The binder covered a surface of strands, loops and one helix on a bacterial HicB-like antitoxin domain-containing protein. The strands presented a cluster of glutamates beside a run of hydrophobic side chains, and the helix mixed charged and nonpolar residues. All structures and outcomes described here were computed, and none was measured.

Target sequence: MNYKIDIEQEEDGQYIAEIVELPGVLVYGNSQQEAIAKVQALALRVLADQLEQGELPENHLNLSFVAL

Starting sequence of the 82-residue minibinder: SAREERAERLLRRMGGFIEYLKTIDPSRMPTAILQLKYTLGQLVSPEAYAEAVRDLARIQAQPLTNREIAAEVYEVLKKAFQ

Backbone model:
């Protein structure tokens, strides 16, 4: 599964990172690198829960994150 | 105001999640709410987080439809992002 990280700098200089394929996964960071790290960490928590609840189509994941 | 503008942007970005709540199988709602708590922990103060968690627990204790839950969650987010 390949997840795209949408990252944007807001007017106050903070970065917001979002993964649209995972509804509700977004974070703020003070740098691009921080926002990218935080959104991946959040996505992993979300995916871990989905795995445990049998909500994913397979029980063996191969993940890739790409920042655009 | 800049504060209101930020809250409106966050609410807009959470729009996909609100629509997601309306469409999922009701059995997945507890997992979706847990996922929301993870996101809120990244976006709001500890005080706003604690209040939002209490509000979400109250919502989950009621026999609501997905659309009713989505509406209540929207109001929780609106308050939490202020």
């Amino acid at each position: 599964m390949n997840y795209k990280i949408d990252i944007e700098q807001e007017e106050d200089g903070q970065y917001i990172a979002e993964i649209v394929e995972l509804p509700g996964v977004l974070v703020y960071g003070n740098s691009q690198q921080e926002a990218i790290a935080k959104v991946q960490a959040l996505a992993l928590r979300v995916l871990a829960d989905q795995l445990e609840q049998g909500e994913l189509p397979e029980n063996h994941l191969n993940l890739s994150f790409v920042a655009l | 105001s800049a504060r209101e503008e930020r809250a409106e942007r966050l609410l807009r970005r959470m729009g996909g999640f609100i629509e997601y709540l309306k469409t999922i199988d009701p059995s997945r709602m507890p997992t979706a709410i847990l996922q929301l708590k993870y996101t809120l922990g990244q976006l709001v103060s500890p005080e706003a987080y604690a209040e939002a968690v209490r509000d979400l627990a109250r919502i989950q204790a009621q026999p609501l439809t997905n659309r009713e839950i989505a509406a209540e969650v929207y109001e929780v987010l609106k308050k939490a992002f202020q």

The binder met this surface with its first two helices. Each step mutated the working design, the best one so far, and was judged against it.

In step 1, Arg9Met with Met14Val made predicted binding far worse. On helix 1, Arg9 had formed a salt bridge with target Glu10, and Met14 had rested against target Gly24 and Leu26. The variant could not be placed reliably on the target, and the loss of charge could not be separated from the shortening of a hydrophobic side chain.

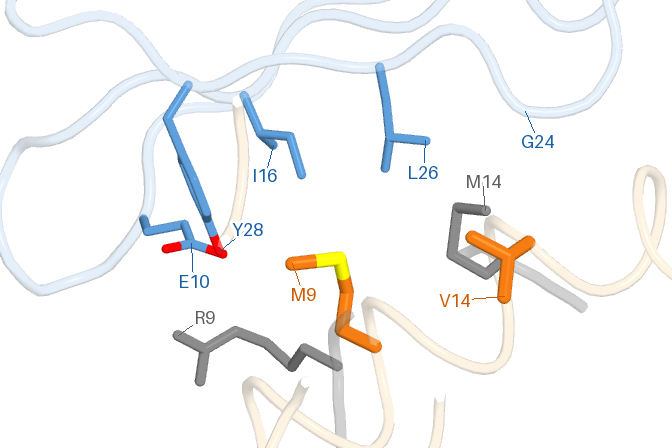
Arg9Met and Met14Val are shown with old side chains in gray, new ones in orange and target residues, including Glu10, Gly24 and Leu26, in blue. Dashes in these pictures mark polar contacts in a single prediction; the text follows the consensus of the predictions, so the two can differ.

In step 2, Arg13Phe with Gln35Phe appeared highly detrimental to modelled binding. Arg13 had paired with target Glu8 and Glu18 while lying across Ile16 and Leu26, and Gln35 on helix 2 had touched target Val46. No dependable pose emerged. Phenylalanine cannot form salt bridges, which offered one explanation, although either mutation could have contributed.

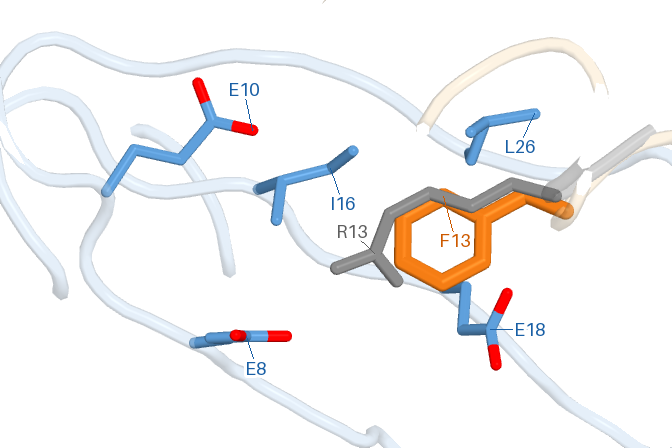
Arg13Phe is shown near target Glu8, Ile16, Glu18 and Leu26.

In step 3, Arg9Tyr with Thr39Ile left the predicted hold on the target far looser, again without a trustworthy pose. Thr39 on helix 2 had contacted target Leu26 and hydrogen-bonded to the backbone of target Gly24. Isoleucine lacks the hydroxyl for that bond, and tyrosine lacks the charge to pair with target Glu10, so both losses may have mattered.

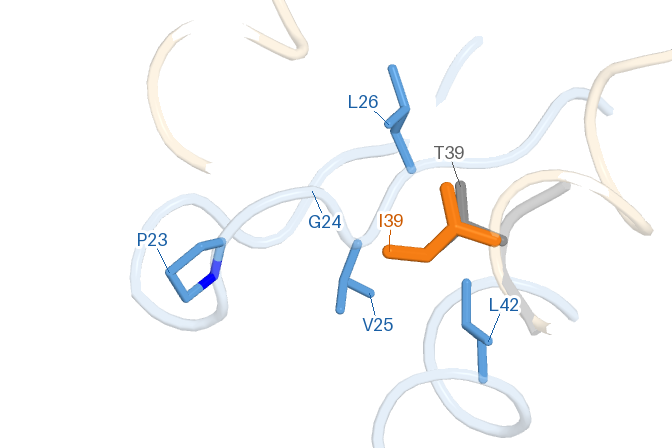
Thr39Ile is shown near target Gly24, Val25 and Leu26.

In step 4, the Phe17Gln mutant looked like a setback in the prediction, and the starting design stayed in place. Both side chains reached from helix 1 to target Pro23 and Gly24. A polar amide probably covered the proline ring and the exposed backbone of this loop less well than a flat aromatic ring.

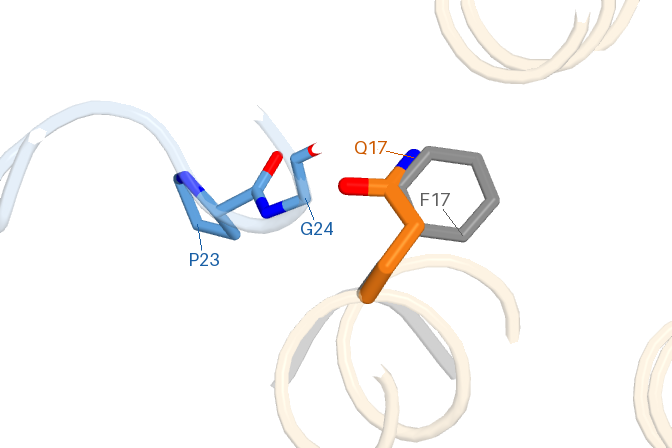
Phe17Gln is shown beside target Pro23 and Gly24.

In step 5, Arg28Gln made the binder bind better in the model and entered the working design. Arginine on helix 2 had formed a salt bridge with target Glu55, whereas glutamine simply lay against that loop residue. The charge pair was apparently dispensable, but the contacts did not explain the gain.

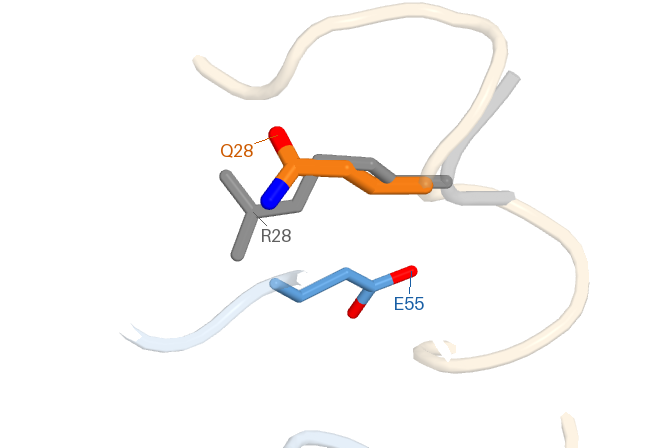
Arg28Gln is shown beside target Glu55.

In step 6, Met14Phe appeared detrimental to predicted binding. The ring touched target Gly24 and Leu26, just as methionine had. With the partners unchanged, the likely difference was shape, since a flexible methionine can adapt to a space that a rigid ring fits poorly.

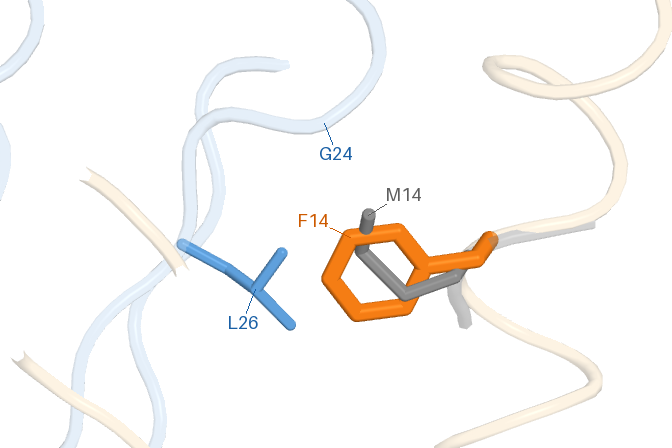
Met14Phe is shown beside target Gly24 and Leu26.

In step 7, Leu10Val with Tyr20Val left the computed hold looser. These helix 1 positions kept their respective contacts with target Tyr28 and Pro23, and binder Arg6 gained a hydrogen bond to target Gln14. The smaller valines may have filled the interface less completely, but neither was tested alone.

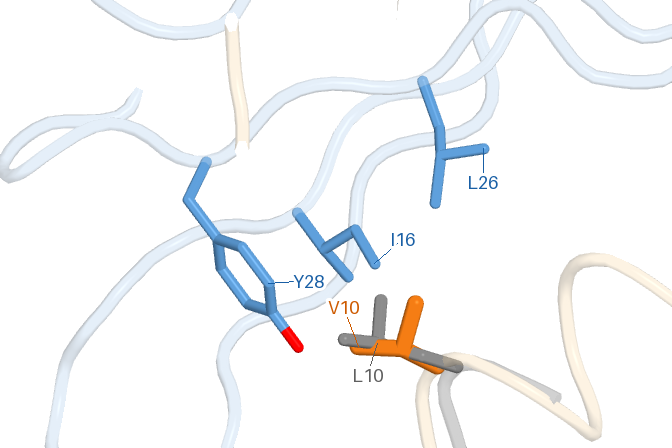
Leu10Val is shown near target Ile16, Leu26 and Tyr28.

In step 8, the mutant combining Tyr38Arg and Gln42Glu looked like an improvement in the model and became the working design. On helix 2, Tyr38 had lain along target Leu42, Arg45 and Asp49, hydrogen-bonding to the aspartate. Arginine formed a salt bridge with Asp49 instead, despite lying against the like-charged target Arg45. Binder Glu42 kept the glutamine's contact with target Val27 and added a salt bridge to target Lys38, while binder Met14 lost contact with target Leu26. Better charge matching along the target helix plausibly explained the joint gain.

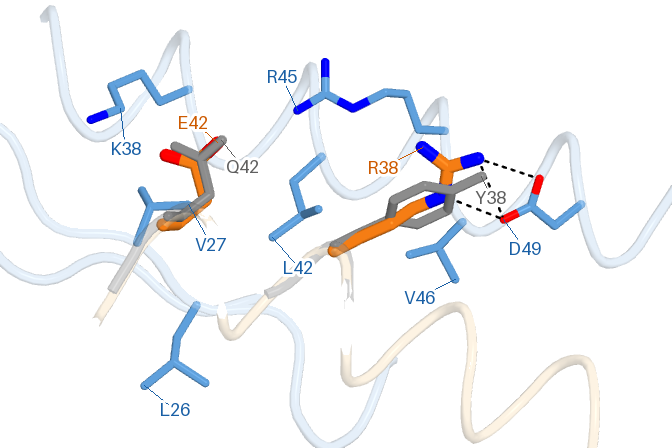
Tyr38Arg and Gln42Glu are shown near target Val27, Lys38, Arg45 and Asp49.

In step 9, Gln28Glu with Glu42Gln made little difference to predicted binding and was not adopted. Binder Glu28 placed a negative charge beside target Glu55, and binder Gln42 gave up the salt bridge to target Lys38 while staying against Val27. Neither electrostatic change seemed decisive, although opposing effects could have cancelled.

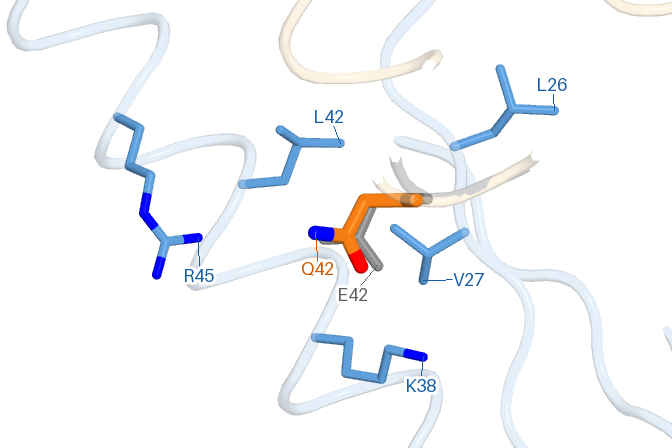
Glu42Gln is shown near target Val27 and Lys38.

In step 10, Leu10Trp appeared severely detrimental to computed binding. Tryptophan still lay against target Tyr28 and even hydrogen-bonded to it, but binder Arg6 lost its packing against the same tyrosine. The large indole probably crowded a site suited to leucine.

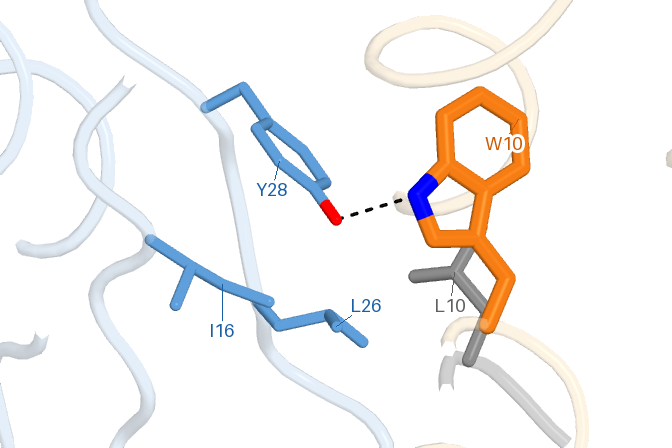
Leu10Trp is shown near target Ile16, Leu26 and Tyr28.

In step 11, Tyr20Ser with Tyr49Gly left the predicted hold tighter, and both mutations were carried forward. Tyr20 had rested on target Pro23, whereas serine made no lasting contact. Binder position 49, on helix 3, had no persistent target partner before or after. The contacts did not account for the improvement or show which mutation produced it.

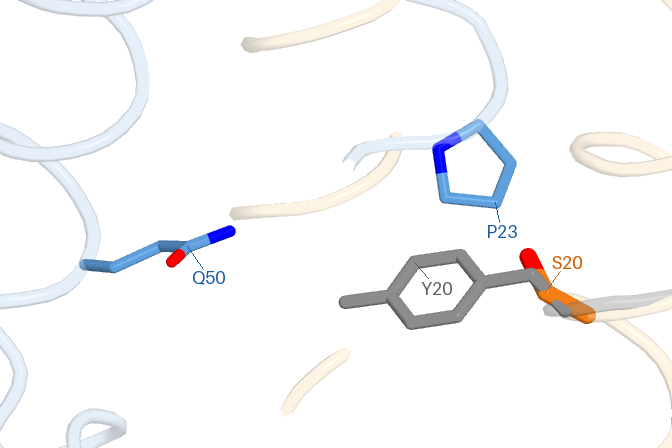
Tyr20Ser is shown with target Pro23 and Gln50.

In step 12, the Leu43Gln mutant looked like a large step backward in the model. Leu43 on helix 2 had covered target Leu26, Val27 and Tyr28. Glutamine hydrogen-bonded to the Leu26 backbone but no longer reached Tyr28. Binder Glu42 also lost its salt bridge to target Lys38, though binder Met14 regained target Leu26. The new polar bond apparently could not replace hydrophobic coverage of this strand.

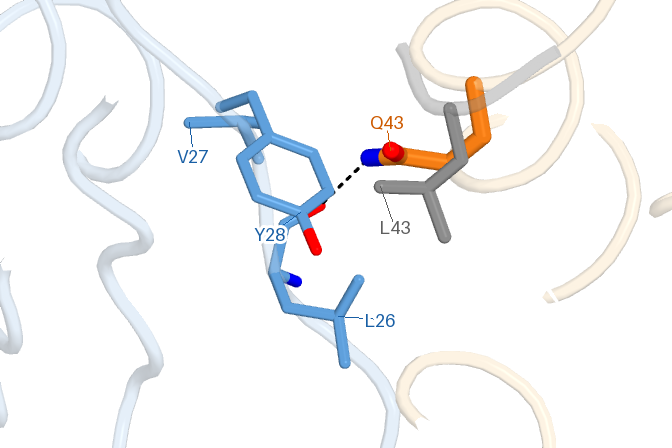
Leu43Gln is shown beside target Leu26, Val27 and Tyr28.

In step 13, Thr31Arg with Gln35Ile made modelled binding far worse. Thr31 on helix 2 had touched target Asp49 and Gln50 and hydrogen-bonded to Glu55. Arginine formed a salt bridge with Glu55 but left Asp49, and binder Gln28 lost its own contact with Glu55. Gln35 had hydrogen-bonded to the backbone of target Pro23 and touched Val25 and Val46, whereas isoleucine met target Gly24 and Val46 without that bond. Binder Met14 again reached target Leu26. Losing well-placed hydrogen bonds at either position was a plausible cause.

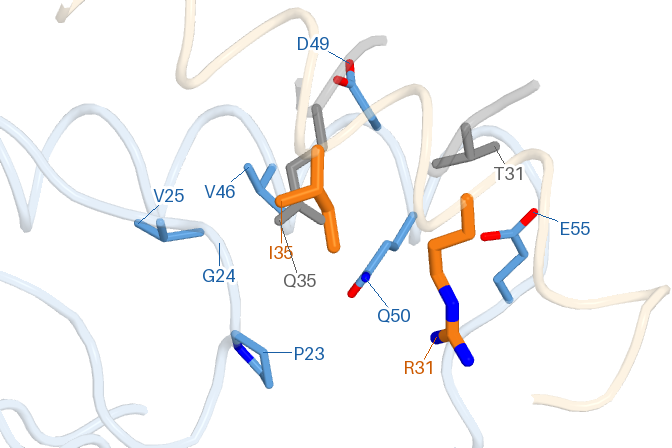
Thr31Arg and Gln35Ile are shown near target Pro23, Val46, Gln50 and Glu55.

In step 14, Arg9Ala with Arg13Ala appeared strongly detrimental to predicted binding, and no reliable pose was found. Alanine could sustain neither the salt bridges to target Glu8, Glu10 and Glu18 nor, presumably, the reach of Arg13 across target Ile16 and Leu26. Together with steps 1 to 3, this suggested that long, positive side chains helped to position helix 1.

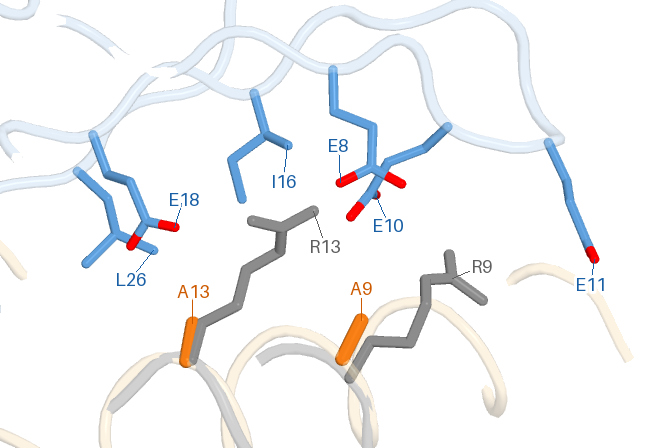
Arg9Ala and Arg13Ala, laid onto the earlier design's pose, are shown near target Glu8, Glu10 and Glu18.

In step 15, Leu34Glu left the computed hold about as it was and was not kept. Leucine on helix 2 had rested against target Asp49, which glutamate only grazed, and binder Arg38 gained contact with target Leu42. The leucine contact probably contributed little.

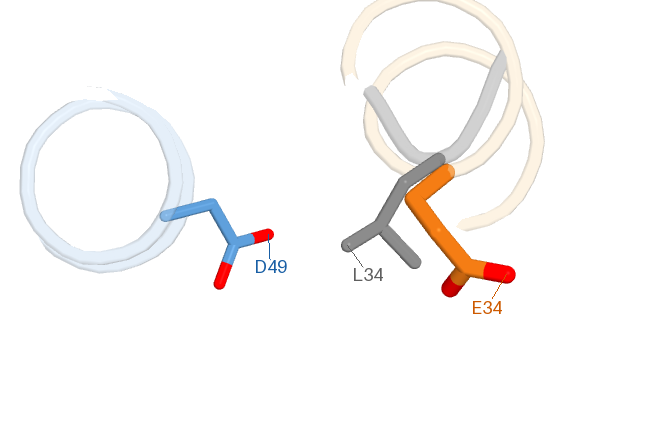
Leu34Glu is shown beside target Asp49.

In step 16, the Arg13Lys mutant looked like a wash in the prediction, so arginine stayed. Lysine reproduced the salt bridges with target Glu8 and Glu18 and the packing against Ile16 and Leu26. A positive charge on a long aliphatic stem therefore seemed sufficient.

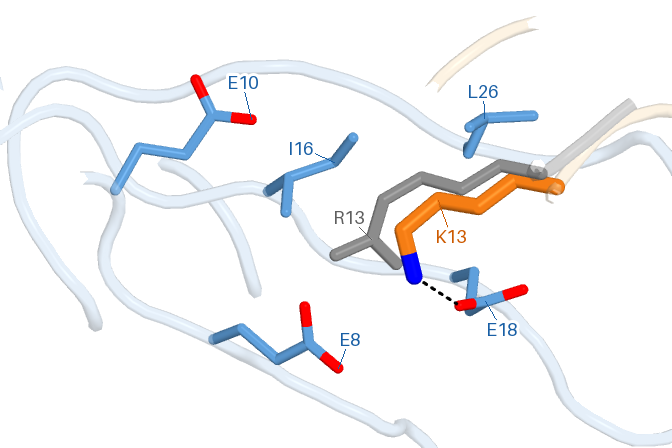
Arg13Lys is shown near target Glu8, Ile16, Glu18 and Leu26.

In step 17, Leu10Phe with Glu42Ile made predicted binding far worse. Binder position 10 switched from target Tyr28 to Leu26, and isoleucine kept target Val27 but exchanged the Lys38 salt bridge for contact with target Leu42. Binder Arg6 moved its hydrogen bond from target Tyr28 to Gln14. Binder Arg13 and Thr31 lost packing against target Leu26 and Asp49, respectively, while binder Arg9 and Met14 gained it against target Glu10 and Leu26. Such widespread changes suggested that the binder had shifted, perhaps to accommodate the ring.

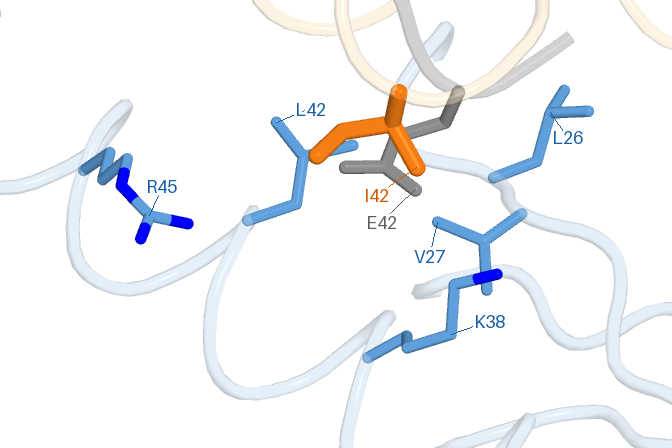
Glu42Ile is shown near target Val27, Lys38 and Leu42.

In step 18, Gly16Ala with Glu42Ile appeared detrimental to modelled binding. Position 16 on helix 1 only brushed target Pro23 in either form. Isoleucine again traded the salt bridge to target Lys38 for contact with target Leu42, and binder Leu43 lost target Val27. Because glutamine had been tolerated at position 42 in step 9, the branched side chain or the added alanine seemed a likelier cause than lost charge alone.

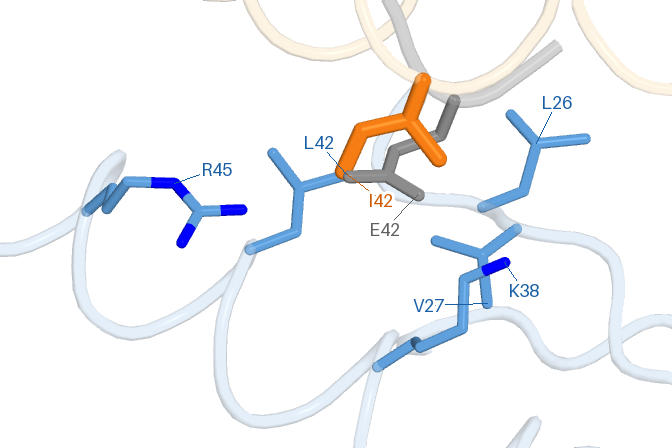
Glu42Ile is shown with target Leu26, Val27, Lys38 and Leu42.

The best design overall came from step 11 and carried Tyr20Ser, Arg28Gln, Tyr38Arg, Gln42Glu and Tyr49Gly. It was predicted to bind far better than the starting design, with a confidently modelled interface.

Final sequence: SAREERAERLLRRMGGFIESLKTIDPSQMPTAILQLKRTLGELVSPEAGAEAVRDLARIQAQPLTNREIAAEVYEVLKKAFQ

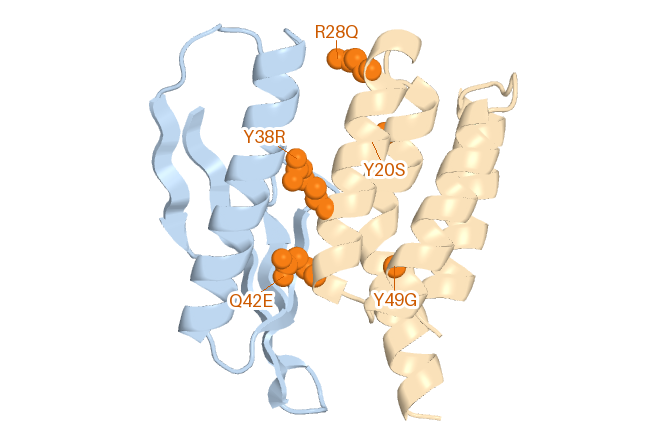
The final complex is shown with the target in pale blue, the binder in pale orange and side chains that differ from the start as orange spheres.

The predictions favored long, positive side chains facing the target's glutamate cluster, with arginine at binder position 9 and arginine or lysine at 13. Over target Pro23 to Tyr28, they favored hydrophobic side chains of matching shape: leucine at binder positions 10 and 43, methionine at 14 and phenylalanine at 17. Binder Arg38 and Glu42 were favored as a pair opposite target Asp49 and Lys38, and glutamine was preferred to arginine at binder position 28. Keeping the hydrogen bonds of binder Thr31, Gln35 and Thr39 also seemed advisable, though that evidence came from paired mutations, while positions 20 and 34 appeared to need no close contact. The changes to avoid, by these predictions, were bulky rings at 10 or 14, glutamine at 17 or 43, and removal of the positive charges at 9 and 13.